# A helical minibinder on the surface of a MEKHLA domain

The surface this binder covers is a mixed one. A short helical stretch of the target offers a phenylalanine, with a leucine and a proline beside it and charged side chains around the edge. From there the patch runs across a proline-bearing loop to a pair of strands joined by a turn. The target is a MEKHLA domain-containing protein from Pseudomonadota, and the sequence shown may be just one domain of it.

Target sequence: MPSSLPCDAPPCDAVPDERLRLIVDSYRRLTGKELLDEIPDNDEALHHPLWNAPRAIVAHGTEADPVFFYGNRLALELFEMSFEDFTRLPSRFSAEPLERDARARLLERVARQDYVDDYAGVRISGKGKRFMIEAATVWNLIDEAGNHRGQAATFSDWRAL

Starting binder, 84 residues: MMELMKLAIYMSDYKREYGEYMTEEDREEYDELWERLEDLFEKMSAYHRENGDNPNPEEEEELDEELEELREEFEEFVEEAAQQ

The predicted pose of the binder on its target:
Amino acid sequence: MPSSLPCDAPPCDAVPDERLRLIVDSYRRLTGKELLDEIPDNDEALHHPLWNAPRAIVAHGTEADPVFFYGNRLALELFEMSFEDFTRLPSRFSAEPLERDARARLLERVARQDYVDDYAGVRISGKGKRFMIEAATVWNLIDEAGNHRGQAATFSDWRAL
Amino acid sequence: MMELMKLAIYMSDYKREYGEYMTEEDREEYDELWERLEDLFEKMSAYHRENGDNPNPEEEEELDEELEELREEFEEFVEEAAQQ
């Protein structure tokens, strides 16, 4: 059984609705696919379907050393972290250090192609458990003005190592 | 690993809030502490890769002591910087 996190419901106050909309809209715009089975028109209504999606969804900002600003329930269960801690963590600490070169190549591919959908790599949880992500999609968060606002990733296939 | 990640959060938050106010000397000291954090992350990652679910208490204690020493040095750095 997945462990219960302190916030079993989406943390509606923690992330502006527009940032969540950006995750969903950028995914559709760049990949031509829908991130969720049904996407509400009302931005406020995005919190629940993203939180409860049957796939991990994470996003980080544009800092020089990017920090997560979102992780849904499944992602938090896999990384074994609270929402509060996860959304203050530099994203580099979620990936095994031996993957440094692969991450750099991934970032370069995403910059050229707007997204990739075949990322595989080893992640490490807050408790030190290693798991392999098999086919993650990574995409840029680009607003209507064309400004880069971060990156997001989603995956539904992983295995414990 | 959770305690290392919490220290990373603390150090990252500090730089975001106070980084533009750091002197060149403070920035050099911060960067040295950050590099030690990255090295420790690599060590802890290797520990988990090598040991999995089979703890090695002696090695864990050594890593925990190194982490606590780094935390204390960063806290001293913060206190000294606040005196400026």

All structures and effects on binding here come from computation, not experiment. Each variant is built on the best design so far, called the template, and compared with it.

## Helix 2 and the target's F93

The first variant makes two replacements, W34Y/F41Y. The binder's W34 rests against the target's F93, and its F41 lies across the target's F93, P97 and I124. Predicted affinity after the pair is improved.

Both tyrosines stay on F93. Y34 adds a hydrogen bond to the target's D65, while Y41 keeps P97, gives up I124 and hydrogen bonds to the backbone of F93 and A95. Tyrosine probably suits this border between greasy and polar surface because it offers both a ring and a hydroxyl, though neither replacement can take the credit alone. This variant becomes the template.

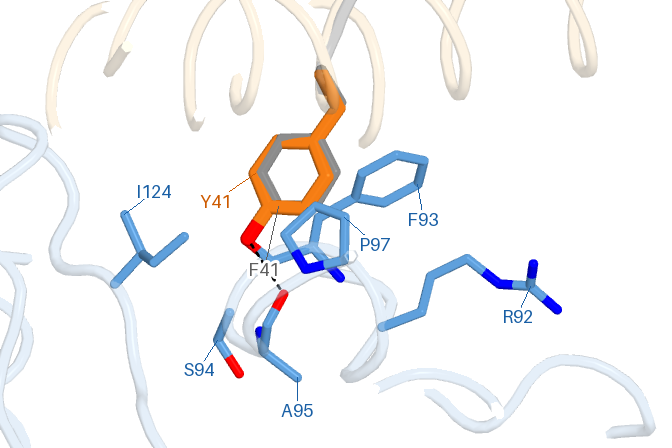
F41Y beside the target's F93, A95, P97 and I124, with the old side chain in gray, the new one in orange and target residues in blue. These views use one predicted model apiece and draw its polar contacts as dashes; the text counts only contacts that most of the models share.

Next is Y34H/L37M. The binder's Y34 and L37 both touch the target's F93, and Y34 also bonds to D65. With these replacements present, the binder's hold is predicted to loosen sharply. M37 still meets F93, but H34 only grazes the target's R92. The shorter ring's loss of D65 and F93 is a likely cause, although the methionine may contribute.

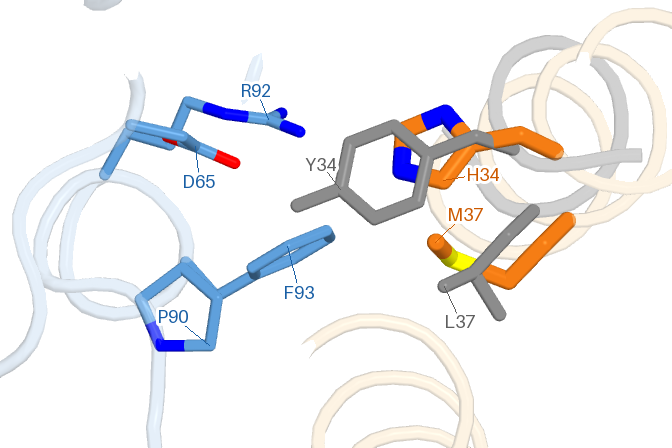
Y34H/L37M with the target's D65, P90, R92 and F93.

## Helix 1 and the target's L89 and P90

S12I changes a small binder residue that sits against the target's P90. Computed affinity falls steeply. The isoleucine keeps P90 and reaches the target's V67 too, so the contacts alone do not explain the drop. A branched side chain may simply be too bulky here.

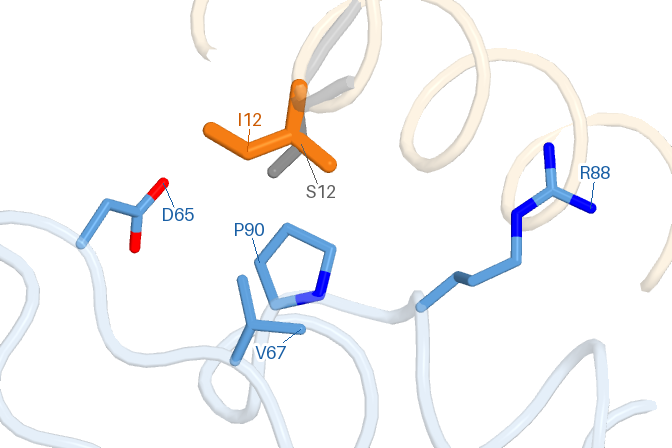
S12I with the target's V67, R88 and P90.

I9Q/E38D alters both helices. The binder's I9 lies against the target's D85, R88 and L89, while its E38 forms a salt bridge with R92 and touches F93. Predicted affinity is much reduced.

Q9 keeps the same neighbors and adds hydrogen bonds to R88 and the D85 backbone. D38 pairs with the target's R92 and R100 but leaves F93, and the binder's M2 loses some packing. The new polar contacts apparently fail to pay for the nonpolar contact given up.

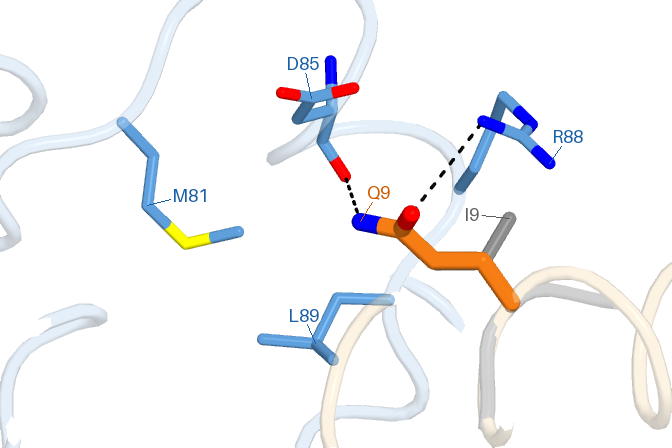
I9Q with the target's M81, D85, R88 and L89.

I9F/L37R replaces the same isoleucine, along with the binder leucine that rests on the target's F93. The hold is expected to loosen greatly. The prediction settles on no reliable arrangement of the complex, so there are no new contacts to read. A bulky ring at 9 or a charge beside F93 could each be responsible.

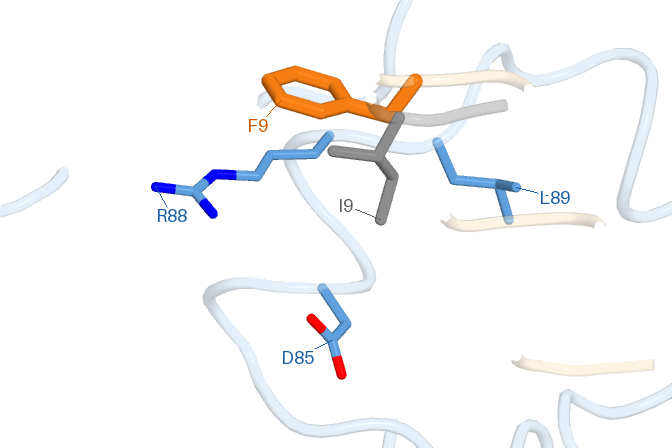
I9F with the target's D85, R88 and L89.

The binder's M5 nestles among the target's M81, L89, S125 and G126. Modified by M5F, the binder's modelled affinity falls a long way. The ring reaches the target's F93 but loses S125, and contacts shift at the binder's M1, M2 and E38. Flexible methionine may fit this spot in a way that a rigid ring cannot without nudging its neighbors.

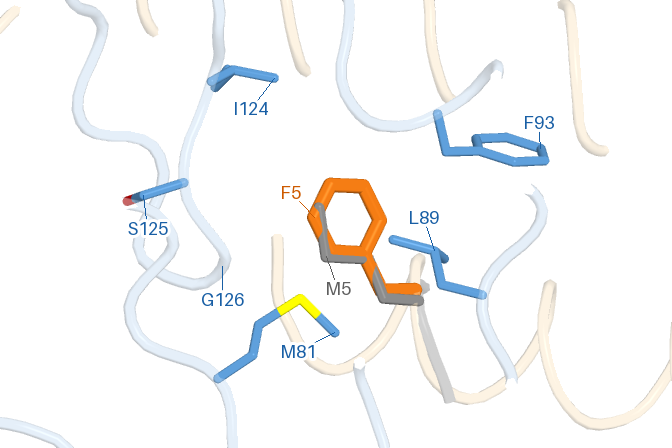
M5F with the target's M81, L89, F93, S125 and G126.

I9Q now appears alone, removing the isoleucine from the target's D85, R88 and L89. Predicted affinity is again much reduced. Glutamine touches the same residues and bonds to the D85 backbone, yet it is enough to cause a large loss without E38D. The position probably wants a compact nonpolar group against L89, and a polar amide pays a price for leaving water.

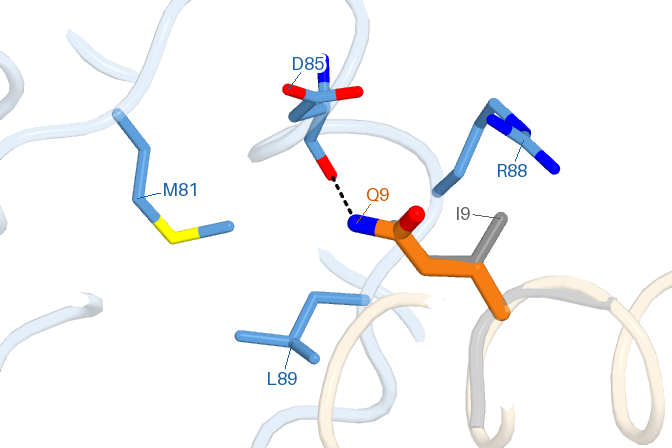
I9Q with the target's D85, R88 and L89.

## Facing the target's P97 loop

L37Y/Y41M moves an aromatic ring along helix 2. The binder's L37 touches the target's F93, and its Y41 covers F93 and P97 while bonding to the backbone of F93 and A95. With both replacements, the predicted hold loosens markedly. Y37 still meets F93, but M41 only brushes the surface and has no hydroxyl for the backbone. That loss is a plausible cause, though the two effects cannot be separated.

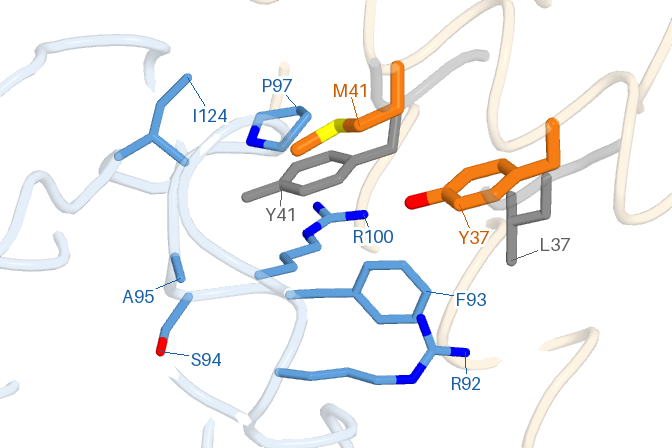
L37Y/Y41M with the target's F93, A95, P97, R100 and I124.

Y41V changes only that tyrosine, with its packing and backbone bonds. Computed affinity falls sharply. Valine touches just the target's F93, and the binder's L37 and E38 both lose their contact with that ring. Position 41 seems to need the reach and breadth of tyrosine to span F93 and P97, and it may steady its neighbors as well.

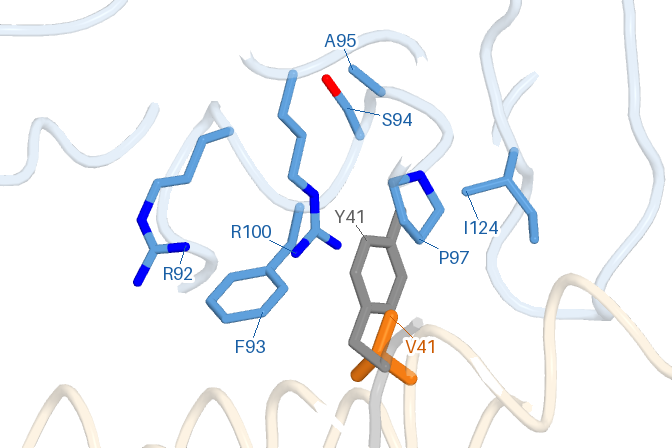
Y41V with the target's F93, A95, P97 and I124.

## The binder's N terminus

M1Y replaces the opening methionine, which lies on the target's turn at G126 and G128. Predicted affinity is greatly reduced. No dependable binding pose emerges, which leaves the reason unclear. Even a loop residue at the end of the chain may be sensitive to replacement.

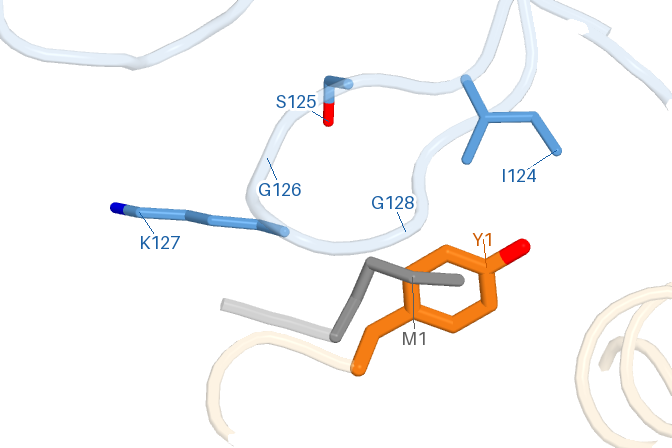
M1Y with the target's I124, G126, K127 and G128.

## Across the central patch and its charged rim

Y41V/E42W replaces the binder tyrosine spanning the target's F93 and P97, plus a glutamate that touches P97 and forms a salt bridge with R100. The hold is predicted to loosen considerably. V41 again reaches only F93, while W42 lies on the target's P97 and L98 with no salt bridge. Since Y41V does badly alone, this says little about tryptophan except that it does not rescue the loss.

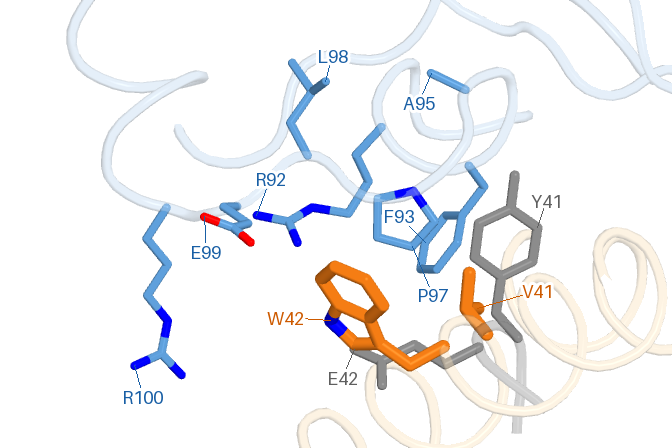
Y41V/E42W with the target's F93, P97, L98 and R100.

In Y34R/R49M, the outgoing tyrosine touches the target's D65 and F93. The outgoing arginine pairs with the target's E96 and lies against L98 and the like-charged R130. Modelled affinity falls steeply.

R34 forms a salt bridge with D65 and keeps F93, but brings positive charge close to the target's R92. M49 retains only R130. Repulsion at 34 and lost contacts at 49 are both possible causes. An acidic partner does not guarantee a good site for arginine when another arginine stands beside it.

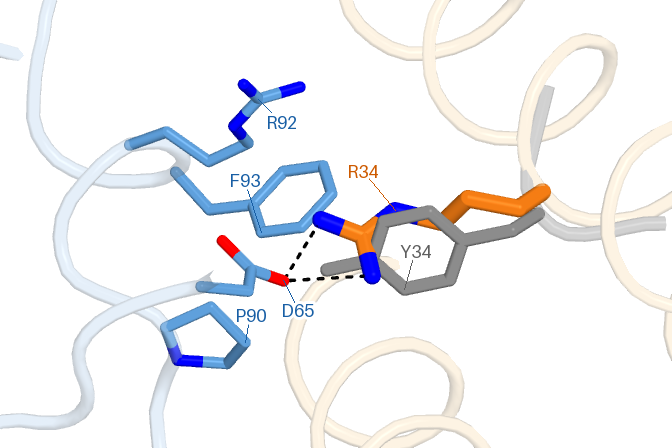
Y34R with the target's D65, R92 and F93.

A8G removes the binder methyl group that rests on the target's F93. Predicted affinity is much reduced. Glycine makes only glancing contact with P90 and F93. It probably leaves a gap, and its flexibility may also destabilize helix 1.

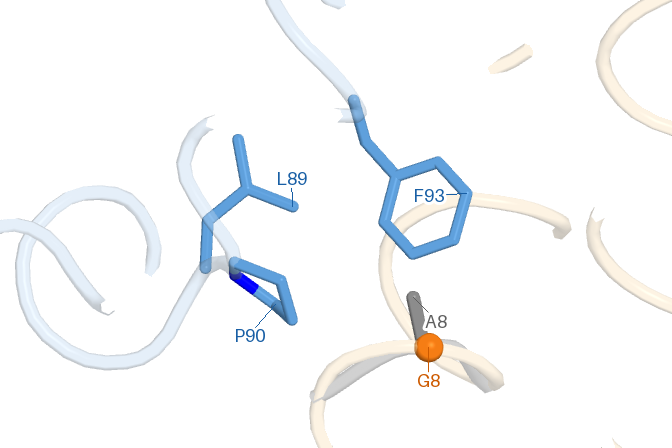
A8G with the target's L89, P90 and F93.

## Helix 2 over the target's strands

S45F replaces a binder serine whose only contact is the target's P97. With it present, the hold is predicted to tighten. The ring keeps P97 and spreads over the target's E96, V122, I124 and R130, and the binder's Y41 gains packing on A95 and I124.

Covering this largely nonpolar patch between loop and strands seems to outweigh two losses: Y41's bond to the F93 backbone, and the salt bridge from the binder's R49 to E96. The variant becomes the template, carrying W34Y/F41Y/S45F.

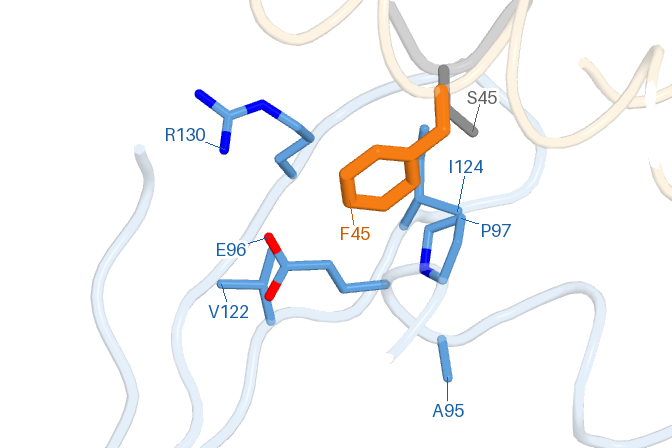
S45F with the target's E96, P97, V122, I124 and R130.

R49E reverses the charge of a binder residue that now touches only the target's R130. Computed affinity holds about steady. E49 still lies on R130 but sits near the like-charged E96, and the binder's F45 loses V122. With opposite target charges nearby, neither sign seems to have an advantage. The template keeps arginine.

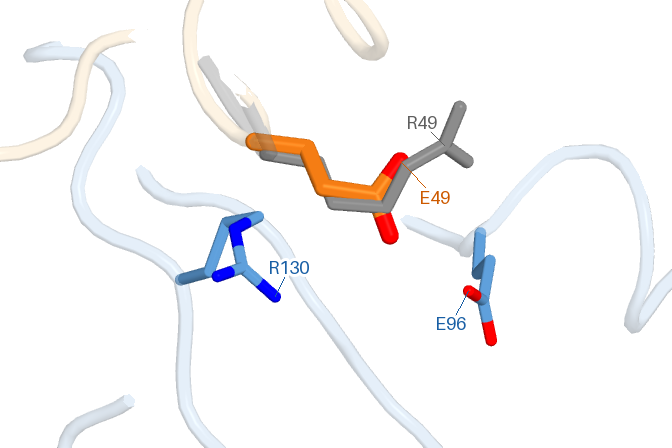
R49E with the target's E96 and R130.

H48Y replaces a binder histidine that touches the target's I124 and G128 and bonds to the G128 backbone. Predicted affinity is essentially unchanged. Tyrosine keeps the packing without the hydrogen bond, suggesting that the bond is worth little or that the larger ring makes up for it. The template keeps histidine.

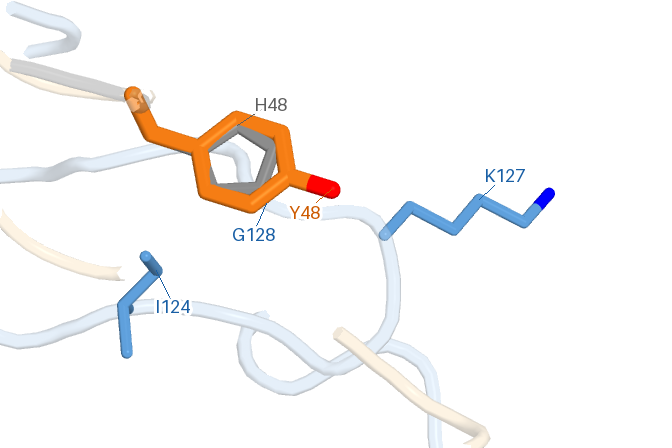
H48Y with the target's I124, K127 and G128.

H48Y/R49E combines these replacements, at the binder residues facing the target's I124, G128 and R130. The hold is expected to stay much the same. Both new side chains make the contacts they made singly, and the binder's Y41 trades packing on A95 for a bond to the S94 backbone. This edge appears tolerant, and the pair is not carried forward.

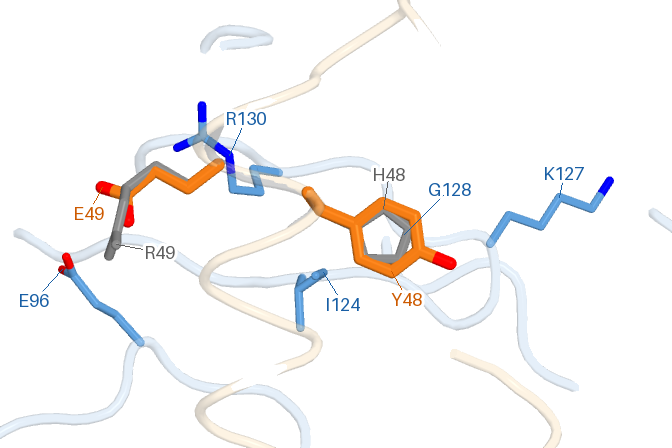
H48Y/R49E with the target's E96, I124, G128 and R130.

## What this target wants

The best design overall carries W34Y/F41Y/S45F. It is predicted to bind far better than the start, and its interface is modelled with confidence.

Final binder: MMELMKLAIYMSDYKREYGEYMTEEDREEYDELYERLEDLYEKMFAYHRENGDNPNPEEEEELDEELEELREEFEEFVEEAAQQ

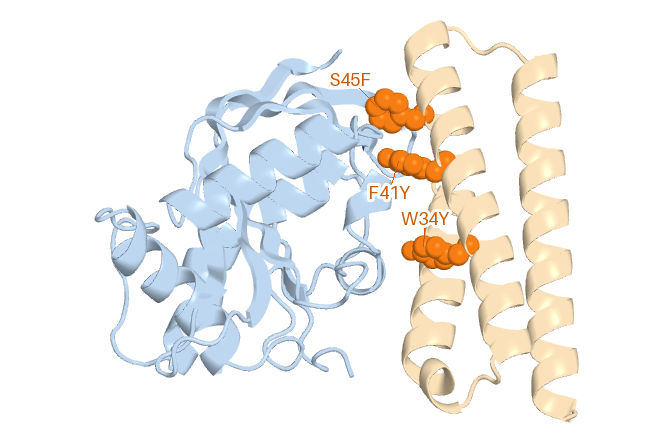
The final complex, with the target in pale blue, the binder in pale orange and side chains that differ from the start as orange spheres.

The predictions favor a row of aromatic rings along the binder's helix 2. Tyrosines at 34 and 41 cover the target's F93 while offering hydroxyls to D65 and the A95 backbone, and phenylalanine at 45 bridges the target's P97, V122 and I124. Binder L37 and E38 also meet F93, with E38 pairing with R92, though neither was changed alone.

At the N terminus and along helix 1, the predictions favor the existing fit: methionines at 1 and 5, alanine at 8, isoleucine at 9 and a small serine at 12. Binder positions 48 and 49 allow more freedom, accepting histidine or tyrosine at 48 and either charge at 49.

The changes to avoid, by these predictions, are extra bulk at 1, 5 or 12, glycine at 8, a polar amide at 9 and a small side chain at 41. A new hydrogen bond or salt bridge is no assurance of better predicted binding when it costs a well-fitted nonpolar or aromatic side chain.